Biochemist: The target is a tyrosine-type recombinase/integrase from Gammaproteobacteria, with the sequence: LLGELAVGFDQHPQDCMLALMMLCHGTRAGETRQARWSYLTLGEQGEWFIPAENTKTRCEHRLPLTQQVCVLLERYRAWQSSKGYKGAYMFPARNRG

The starting nanobody, numbered sequentially along its chain, is: QVQLQESGGGLVQPGGSLRLSCAASGSDDEIYDMGWYRQAPGKQREQVATITRYGYAYYADSVKGRFTISRDNAKNTVYLQMNSLKPEDTAVYYCNADVQDPGGNFYDSWGQGTQVTVSS

Predicted starting complex, target first:
Amino acid sequence: LLGELAVGFDQHPQDCMLALMMLCHGTRAGETRQARWSYLTLGEQGEWFIPAENTKTRCEHRLPLTQQVCVLLERYRAWQSSKGYKGAYMFPARNRG
Amino acid sequence: QVQLQESGGGLVQPGGSLRLSCAASGSDDEIYDMGWYRQAPGKQREQVATITRYGYAYYADSVKGRFTISRDNAKNTVYLQMNSLKPEDTAVYYCNADVQDPGGNFYDSWGQGTQVTVSS
Repeated sequence: LLGELAVGFDQHPQDCMLALMMLCHGTRAGETRQARWSYLTLGEQGEWFIPAENTKTRCEHRLPLTQQVCVLLERYRAWQSSKGYKGAYMFPARNRG
Repeated sequence: QVQLQESGGGLVQPGGSLRLSCAASGSDDEIYDMGWYRQAPGKQREQVATITRYGYAYYADSVKGRFTISRDNAKNTVYLQMNSLKPEDTAVYYCNADVQDPGGNFYDSWGQGTQVTVSS
């Protein structure tokens, strides 16, 4: 499944990355769309911090990231940069045209 | 903070080749992507190629098939092999690194640039 989403990644990087984060970590769309790059540590001991104010339960989460997800996240960040985006949010609302 | 030093630019005839190198030093901050941008006179700086720590690369359409980016993580060095050069490749080429400080914030580090001139 992750391999199939990774193949589709080249066509729809933002949608695929959003779906992967939600599926891999069991997060809601709202929580996932609020993710900031500064909340992530990538690499061998990858971690995604979700602040309490961004959760429905008002409890912060520190979610482990697998190496495979970290590799895809760095690829996704490189894709964003290639399109001229270096903002704080991982999933910006740029579809509001 | 992370400092970048480019080398390898110069004057070359159309159809020729050059290899740019860029070494990172000066900090233990975490380096993510490295890459190359270029700026021709009177134009905005544009992305040429970037490469992740894991070797995945992105290229501008104008250079695909002619340029190859590579990276040696042990040396914190990125390379750009430029083949089949054209006059429109003439520009100052800048090395870039995407860096995360200990607080989690990202910043860009840029080199001073190296001139590539393609002319007969």

Structural biologist: Every structure and binding outcome here comes from prediction, not measurement.

Biochemist: What does glutamate in place of the nanobody's Asp98 do to complex formation?

Structural biologist: It is predicted to disfavour it strongly. Asp98, in CDR3, forms a salt bridge with the target's Arg77, and the variant has no reliable pose. Glutamate keeps the charge, so its extra length is the likely problem.

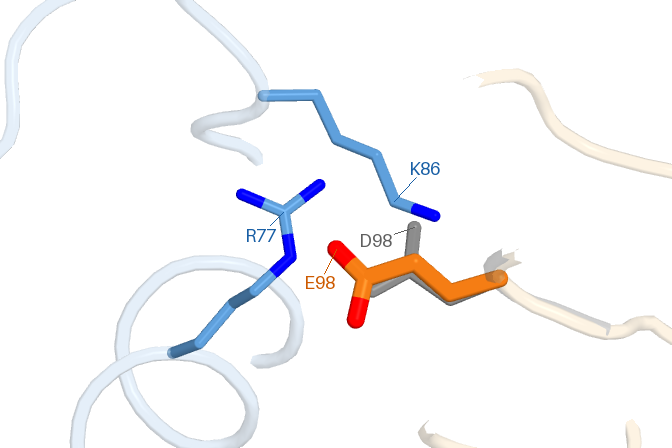
Glutamate (orange) in place of Asp98 (gray), overlaid on the parent pose, with target Arg77 and Lys86 in blue. Each close-up shows one of several predicted models, with close polar atoms joined by dashes; a bond that most other predictions lack is treated as absent in the text.

Biochemist: Is leucine in place of Tyr56 deleterious to binding?

Structural biologist: Yes, it is predicted to be. This CDR2 tyrosine rests against the target's Arg75. The variant cannot be placed with confidence, but a flat ring may suit that arginine better than a branched chain.

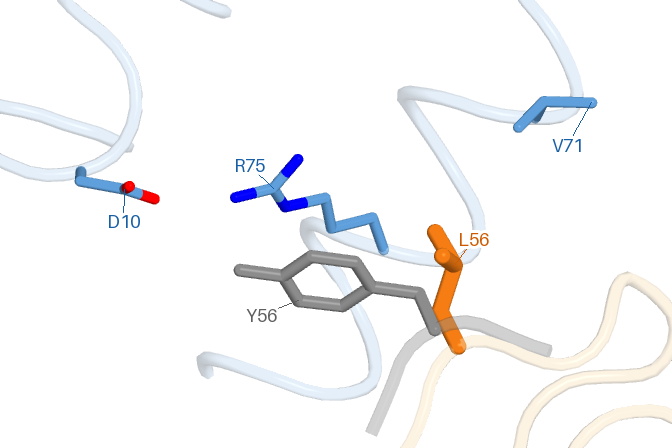
Leucine in place of Tyr56, with target Asp10, Val71 and Arg75.

Biochemist: Imagine only valine in place of Arg53. How does affinity compare?

Structural biologist: Predicted affinity is far below that of the parent sequence. Arg53, in CDR2, pairs with the target's Glu74. No dependable pose emerges with valine, and I suspect that leaving this acid without a positive partner is costly.

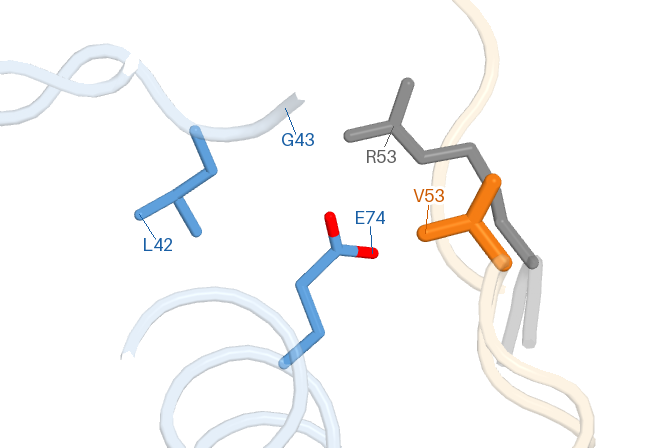
Valine in place of Arg53, overlaid on the parent pose, with target Leu42, Gly43 and Glu74.

Biochemist: How does complex formation respond to leucine in place of Tyr56 together with tyrosine in place of Asp108?

Structural biologist: It is predicted to be strongly disfavoured, and the binding geometry is uncertain. Besides the ring against target Arg75, this removes the CDR3 charge that pairs with target Lys86. Both losses may contribute.

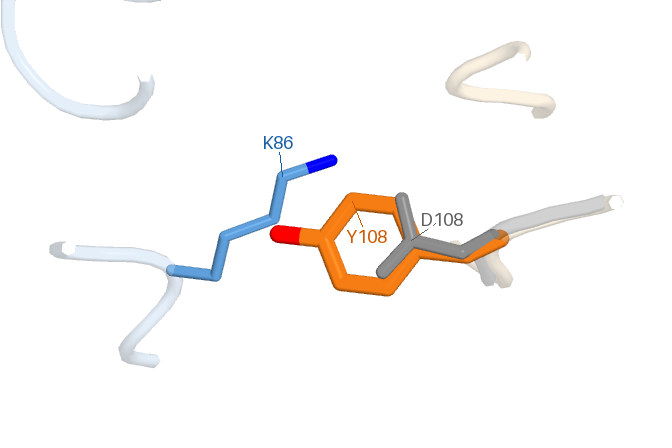
Tyrosine in place of Asp108, overlaid on the parent pose, with target Lys86.

Biochemist: Does tyrosine in place of Phe106 harm binding?

Structural biologist: Yes, in the prediction. Phe106, in CDR3, lies against the target's Trp37 and Arg77. An added hydroxyl may be hard to accommodate there, though there is no trustworthy pose to confirm that.

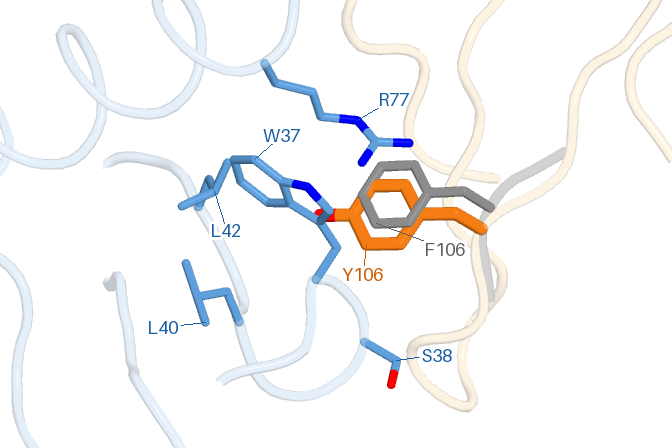
Tyrosine in place of Phe106, with target Trp37, Leu42 and Arg77.

Biochemist: Suppose the only difference is valine in place of Asp33. What happens to affinity?

Structural biologist: It is predicted to rise, and this variant becomes the parent sequence. Either residue at this CDR1 position touches the target's Ala78, whose methyl group probably prefers a nonpolar neighbour. Elsewhere, the nanobody's Tyr32 and Arg53 gain hydrogen bonds to the backbone of target Leu42, and its Thr52 settles against target Glu74.

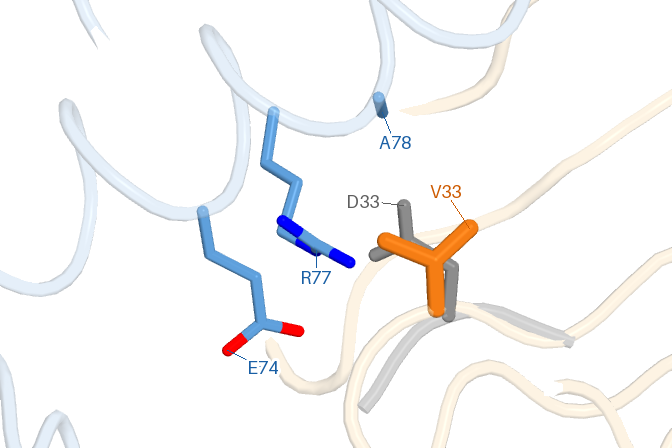
Valine in place of Asp33, with target Glu74, Arg77 and Ala78.

Biochemist: What is the effect on complex formation of histidine in place of Gly104?

Structural biologist: It is predicted to be about unchanged, so glycine stays. This CDR3 glycine only grazes the target's Ser38, whereas histidine leans on it and hydrogen-bonds to target Thr41. The contacts don't explain why that brings no gain.

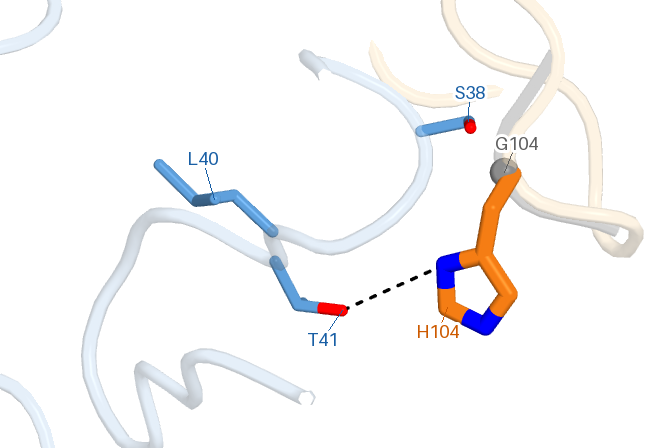
Histidine in place of Gly104, with target Ser38, Leu40 and Thr41.

Biochemist: Is valine in place of Tyr32 deleterious?

Structural biologist: No, it is predicted to be advantageous, and it joins the parent sequence. Valine keeps this CDR1 position against the target's Leu42 and Glu74. Nanobody positions 32 and 53 lose their hydrogen bonds to the Leu42 backbone while Gln100 gains one, and Arg53 also loses a backbone hydrogen bond to Glu74. Perhaps the smaller side chain lets the loops sit more comfortably.

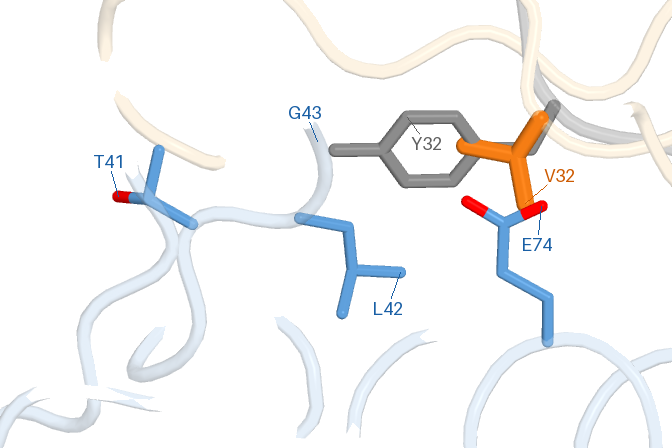
Valine in place of Tyr32, with target Leu42 and Glu74.

Biochemist: Picture this parent sequence with glutamate in place of Asp98. Where does its affinity stand?

Structural biologist: Lower, by prediction. Aspartate now forms salt bridges with the target's Arg77 and Lys86. Glutamate keeps both and adds a hydrogen bond to target Ser81, while the nanobody's Asn96 and Asp108 gain contacts with Lys86. However, it no longer nestles against Arg77, which suggests that close fit matters more than the additions.

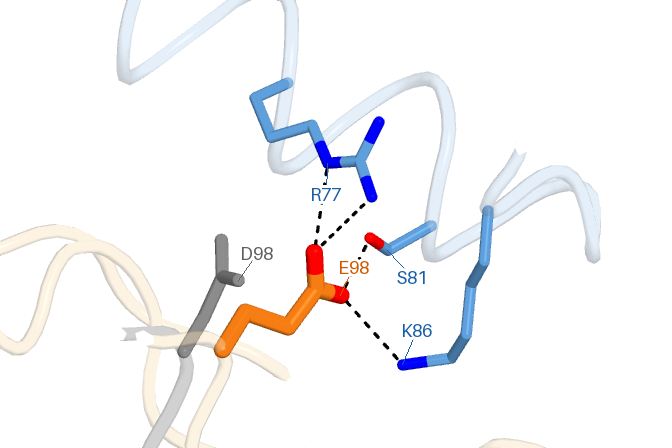
Glutamate in place of Asp98, with target Arg77, Ser81 and Lys86.

Biochemist: How does phenylalanine in place of Tyr56 affect complex formation?

Structural biologist: It is predicted to leave it essentially unaffected, and tyrosine stays. The hydrogen bond that tyrosine now makes to target Asp10 disappears, but the ring still meets target Arg75. Taken with the leucine variant, this suggests the ring is the useful part.

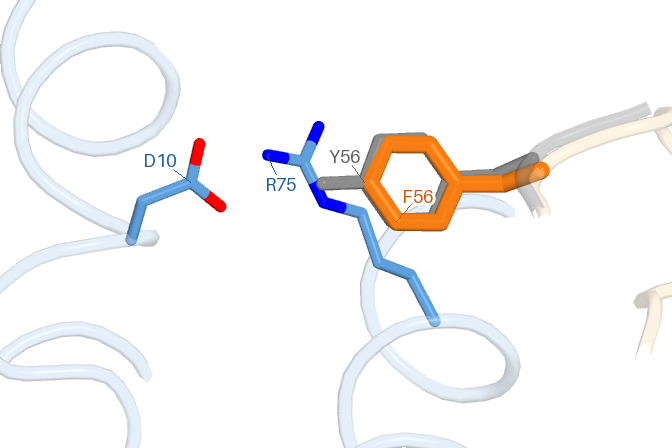
Phenylalanine in place of Tyr56, with target Asp10 and Arg75.

Biochemist: Is asparagine in place of Asp98 detrimental?

Structural biologist: Yes, predicted binding suffers greatly. The salt bridges to target Arg77 and Lys86 and the packing against Arg77 give way to a hydrogen bond with that arginine. The nanobody's Gln100 also loses its bond to the target's Leu42 backbone. Asparagine is nearly the size of aspartate, so the missing charge is the probable cause.

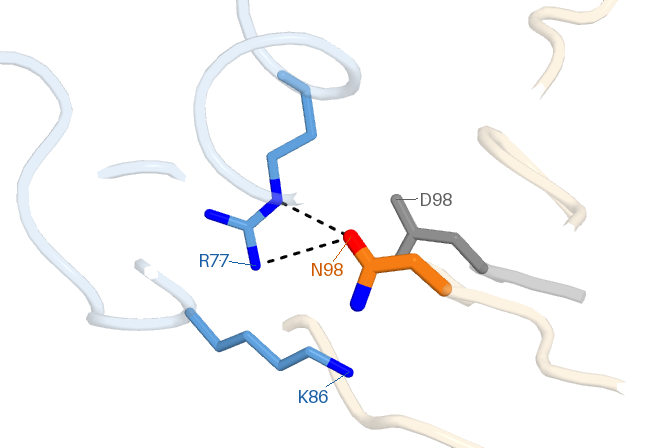
Asparagine in place of Asp98, with target Arg77 and Lys86.

Biochemist: Imagine lysine in place of Tyr54 along with leucine in place of Asp98. How does affinity compare?

Structural biologist: It is expected to be far lower, with no credible pose. In the parent sequence, Tyr54 of CDR2 covers the target's Val71 and Glu74, while Asp98 pairs with target Arg77 and Lys86. Losing that charge could be enough, so the lysine cannot be judged separately.

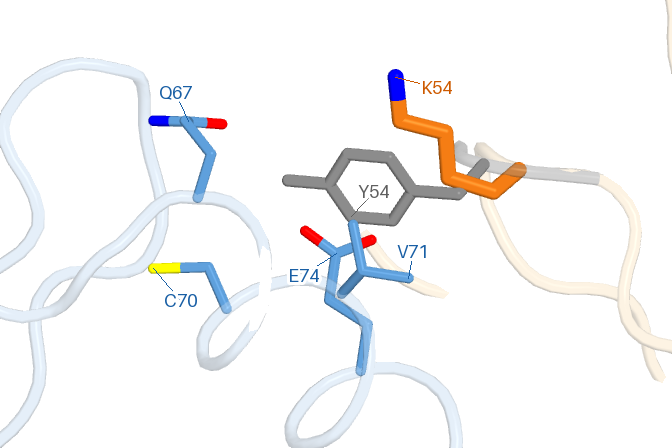
Lysine in place of Tyr54, with target Val71 and Glu74.

Biochemist: What about complex formation with arginine in place of both Glu30 and Gly104?

Structural biologist: It is predicted to be favoured, and both substitutions carry forward. In CDR1, Glu30 hardly reaches the target's Leu42, whereas Arg30 lies against Leu42 and Gly43 and takes over the salt bridge to target Glu74 from the nanobody's Arg53. Arg104 stretches across the target's Ser38, Leu40 and Thr41 and hydrogen-bonds to the Ser38 backbone, although it approaches the like charge of target Arg62. Neither substitution can be credited alone.

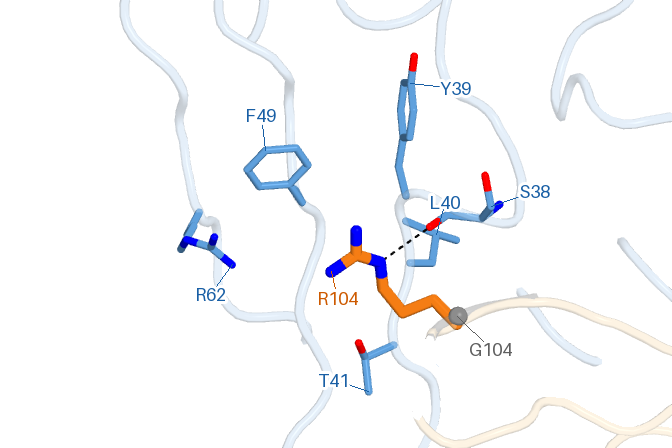
Arginine in place of Gly104, with target Ser38, Leu40, Thr41 and Arg62.

Biochemist: Does leucine in place of Arg104 impair binding?

Structural biologist: Yes, it is predicted to, so arginine stays. Leucine still touches the target's Ser38 and Thr41 but loses the Leu40 contact and the backbone hydrogen bond. The salt bridge with target Glu74 also passes from the nanobody's Arg30 back to Arg53. A long hydrogen-bond donor seems useful here, though part of the effect may be indirect.

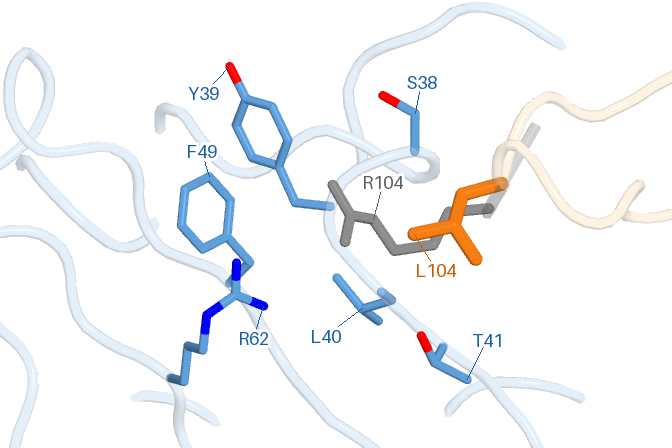
Leucine in place of Arg104, with target Ser38, Leu40 and Thr41.

Biochemist: Consider just serine in place of Thr52. How does its affinity compare?

Structural biologist: Modelled affinity is higher, and the substitution is kept. Both residues at this CDR2 position only skim the target's Glu74, Arg75 and Ala78, so their own contacts don't explain it. The nanobody's Val33 now reaches target Arg77, and its Thr50 meets target Ser81 and hydrogen-bonds to the Ala78 backbone, while its Tyr37 loses a hydrogen bond to Ser81. Dropping a methyl group may let these neighbours settle.

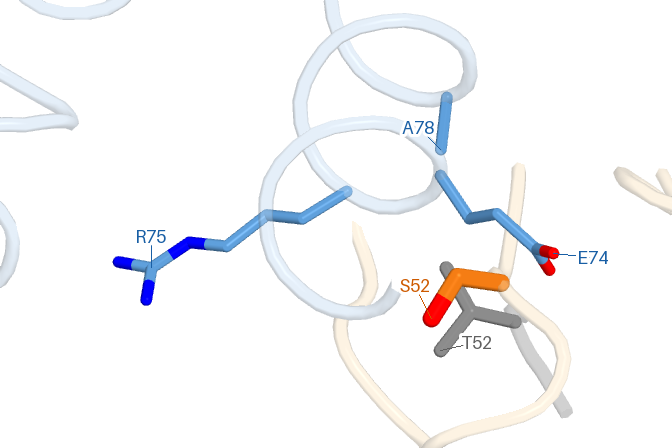
Serine in place of Thr52, with target Glu74, Arg75 and Ala78.

Biochemist: What does threonine in place of Asp108 do to complex formation?

Structural biologist: The prediction is roughly unchanged, and aspartate stays. Threonine gives up the salt bridge and scarcely contacts target Lys86. That pairing therefore appears dispensable in this parent sequence.

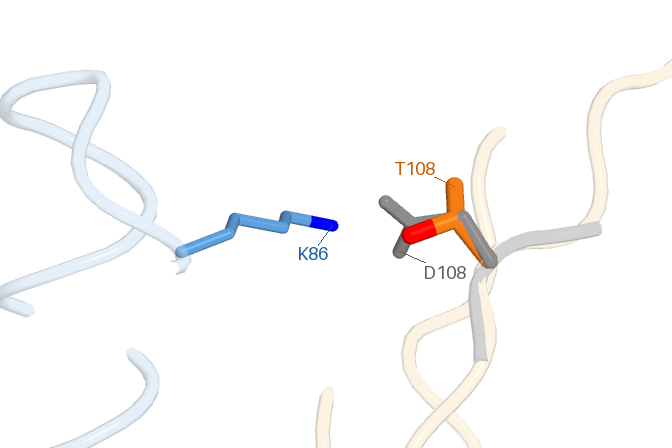
Threonine in place of Asp108, with target Lys86.

Biochemist: Which design comes out best overall?

Structural biologist: The one with arginine in place of Glu30 and Gly104, valine in place of Tyr32 and Asp33, and serine in place of Thr52. It is predicted to bind far better than the starting nanobody, with a confidently modelled interface. Its sequence is: QVQLQESGGGLVQPGGSLRLSCAASGSDDRIVVMGWYRQAPGKQREQVATISRYGYAYYADSVKGRFTISRDNAKNTVYLQMNSLKPEDTAVYYCNADVQDPGRNFYDSWGQGTQVTVSS

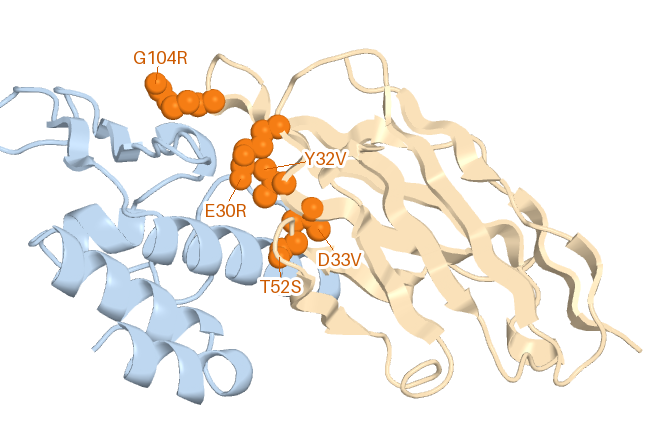
The final complex, with the target pale blue, the nanobody pale orange and the substituted side chains as orange spheres.

Biochemist: So what does this target want from a binder?

Structural biologist: The predictions most clearly favour a short acid at nanobody position 98, against target Arg77. They also favour a positive partner for target Glu74, supplied by Arg53 at first and Arg30 in the best design. Aromatic rings appear to suit position 56, against target Arg75, and position 106, where phenylalanine meets target Trp37, Leu42 and Arg77.

Small residues do well nearby: valines at 32 and 33, facing the target's Leu42 and Ala78, and serine at 52. At 104, arginine, which reaches the target's Ser38 backbone, is preferred to leucine.

The predictions argue against lengthening or neutralising Asp98, valine at 53, leucine at 56 and a hydroxyl on Phe106. They tolerate losing the Tyr56 hydroxyl or the Asp108 charge to phenylalanine and threonine respectively, and they do not reliably reward extra contacts alone.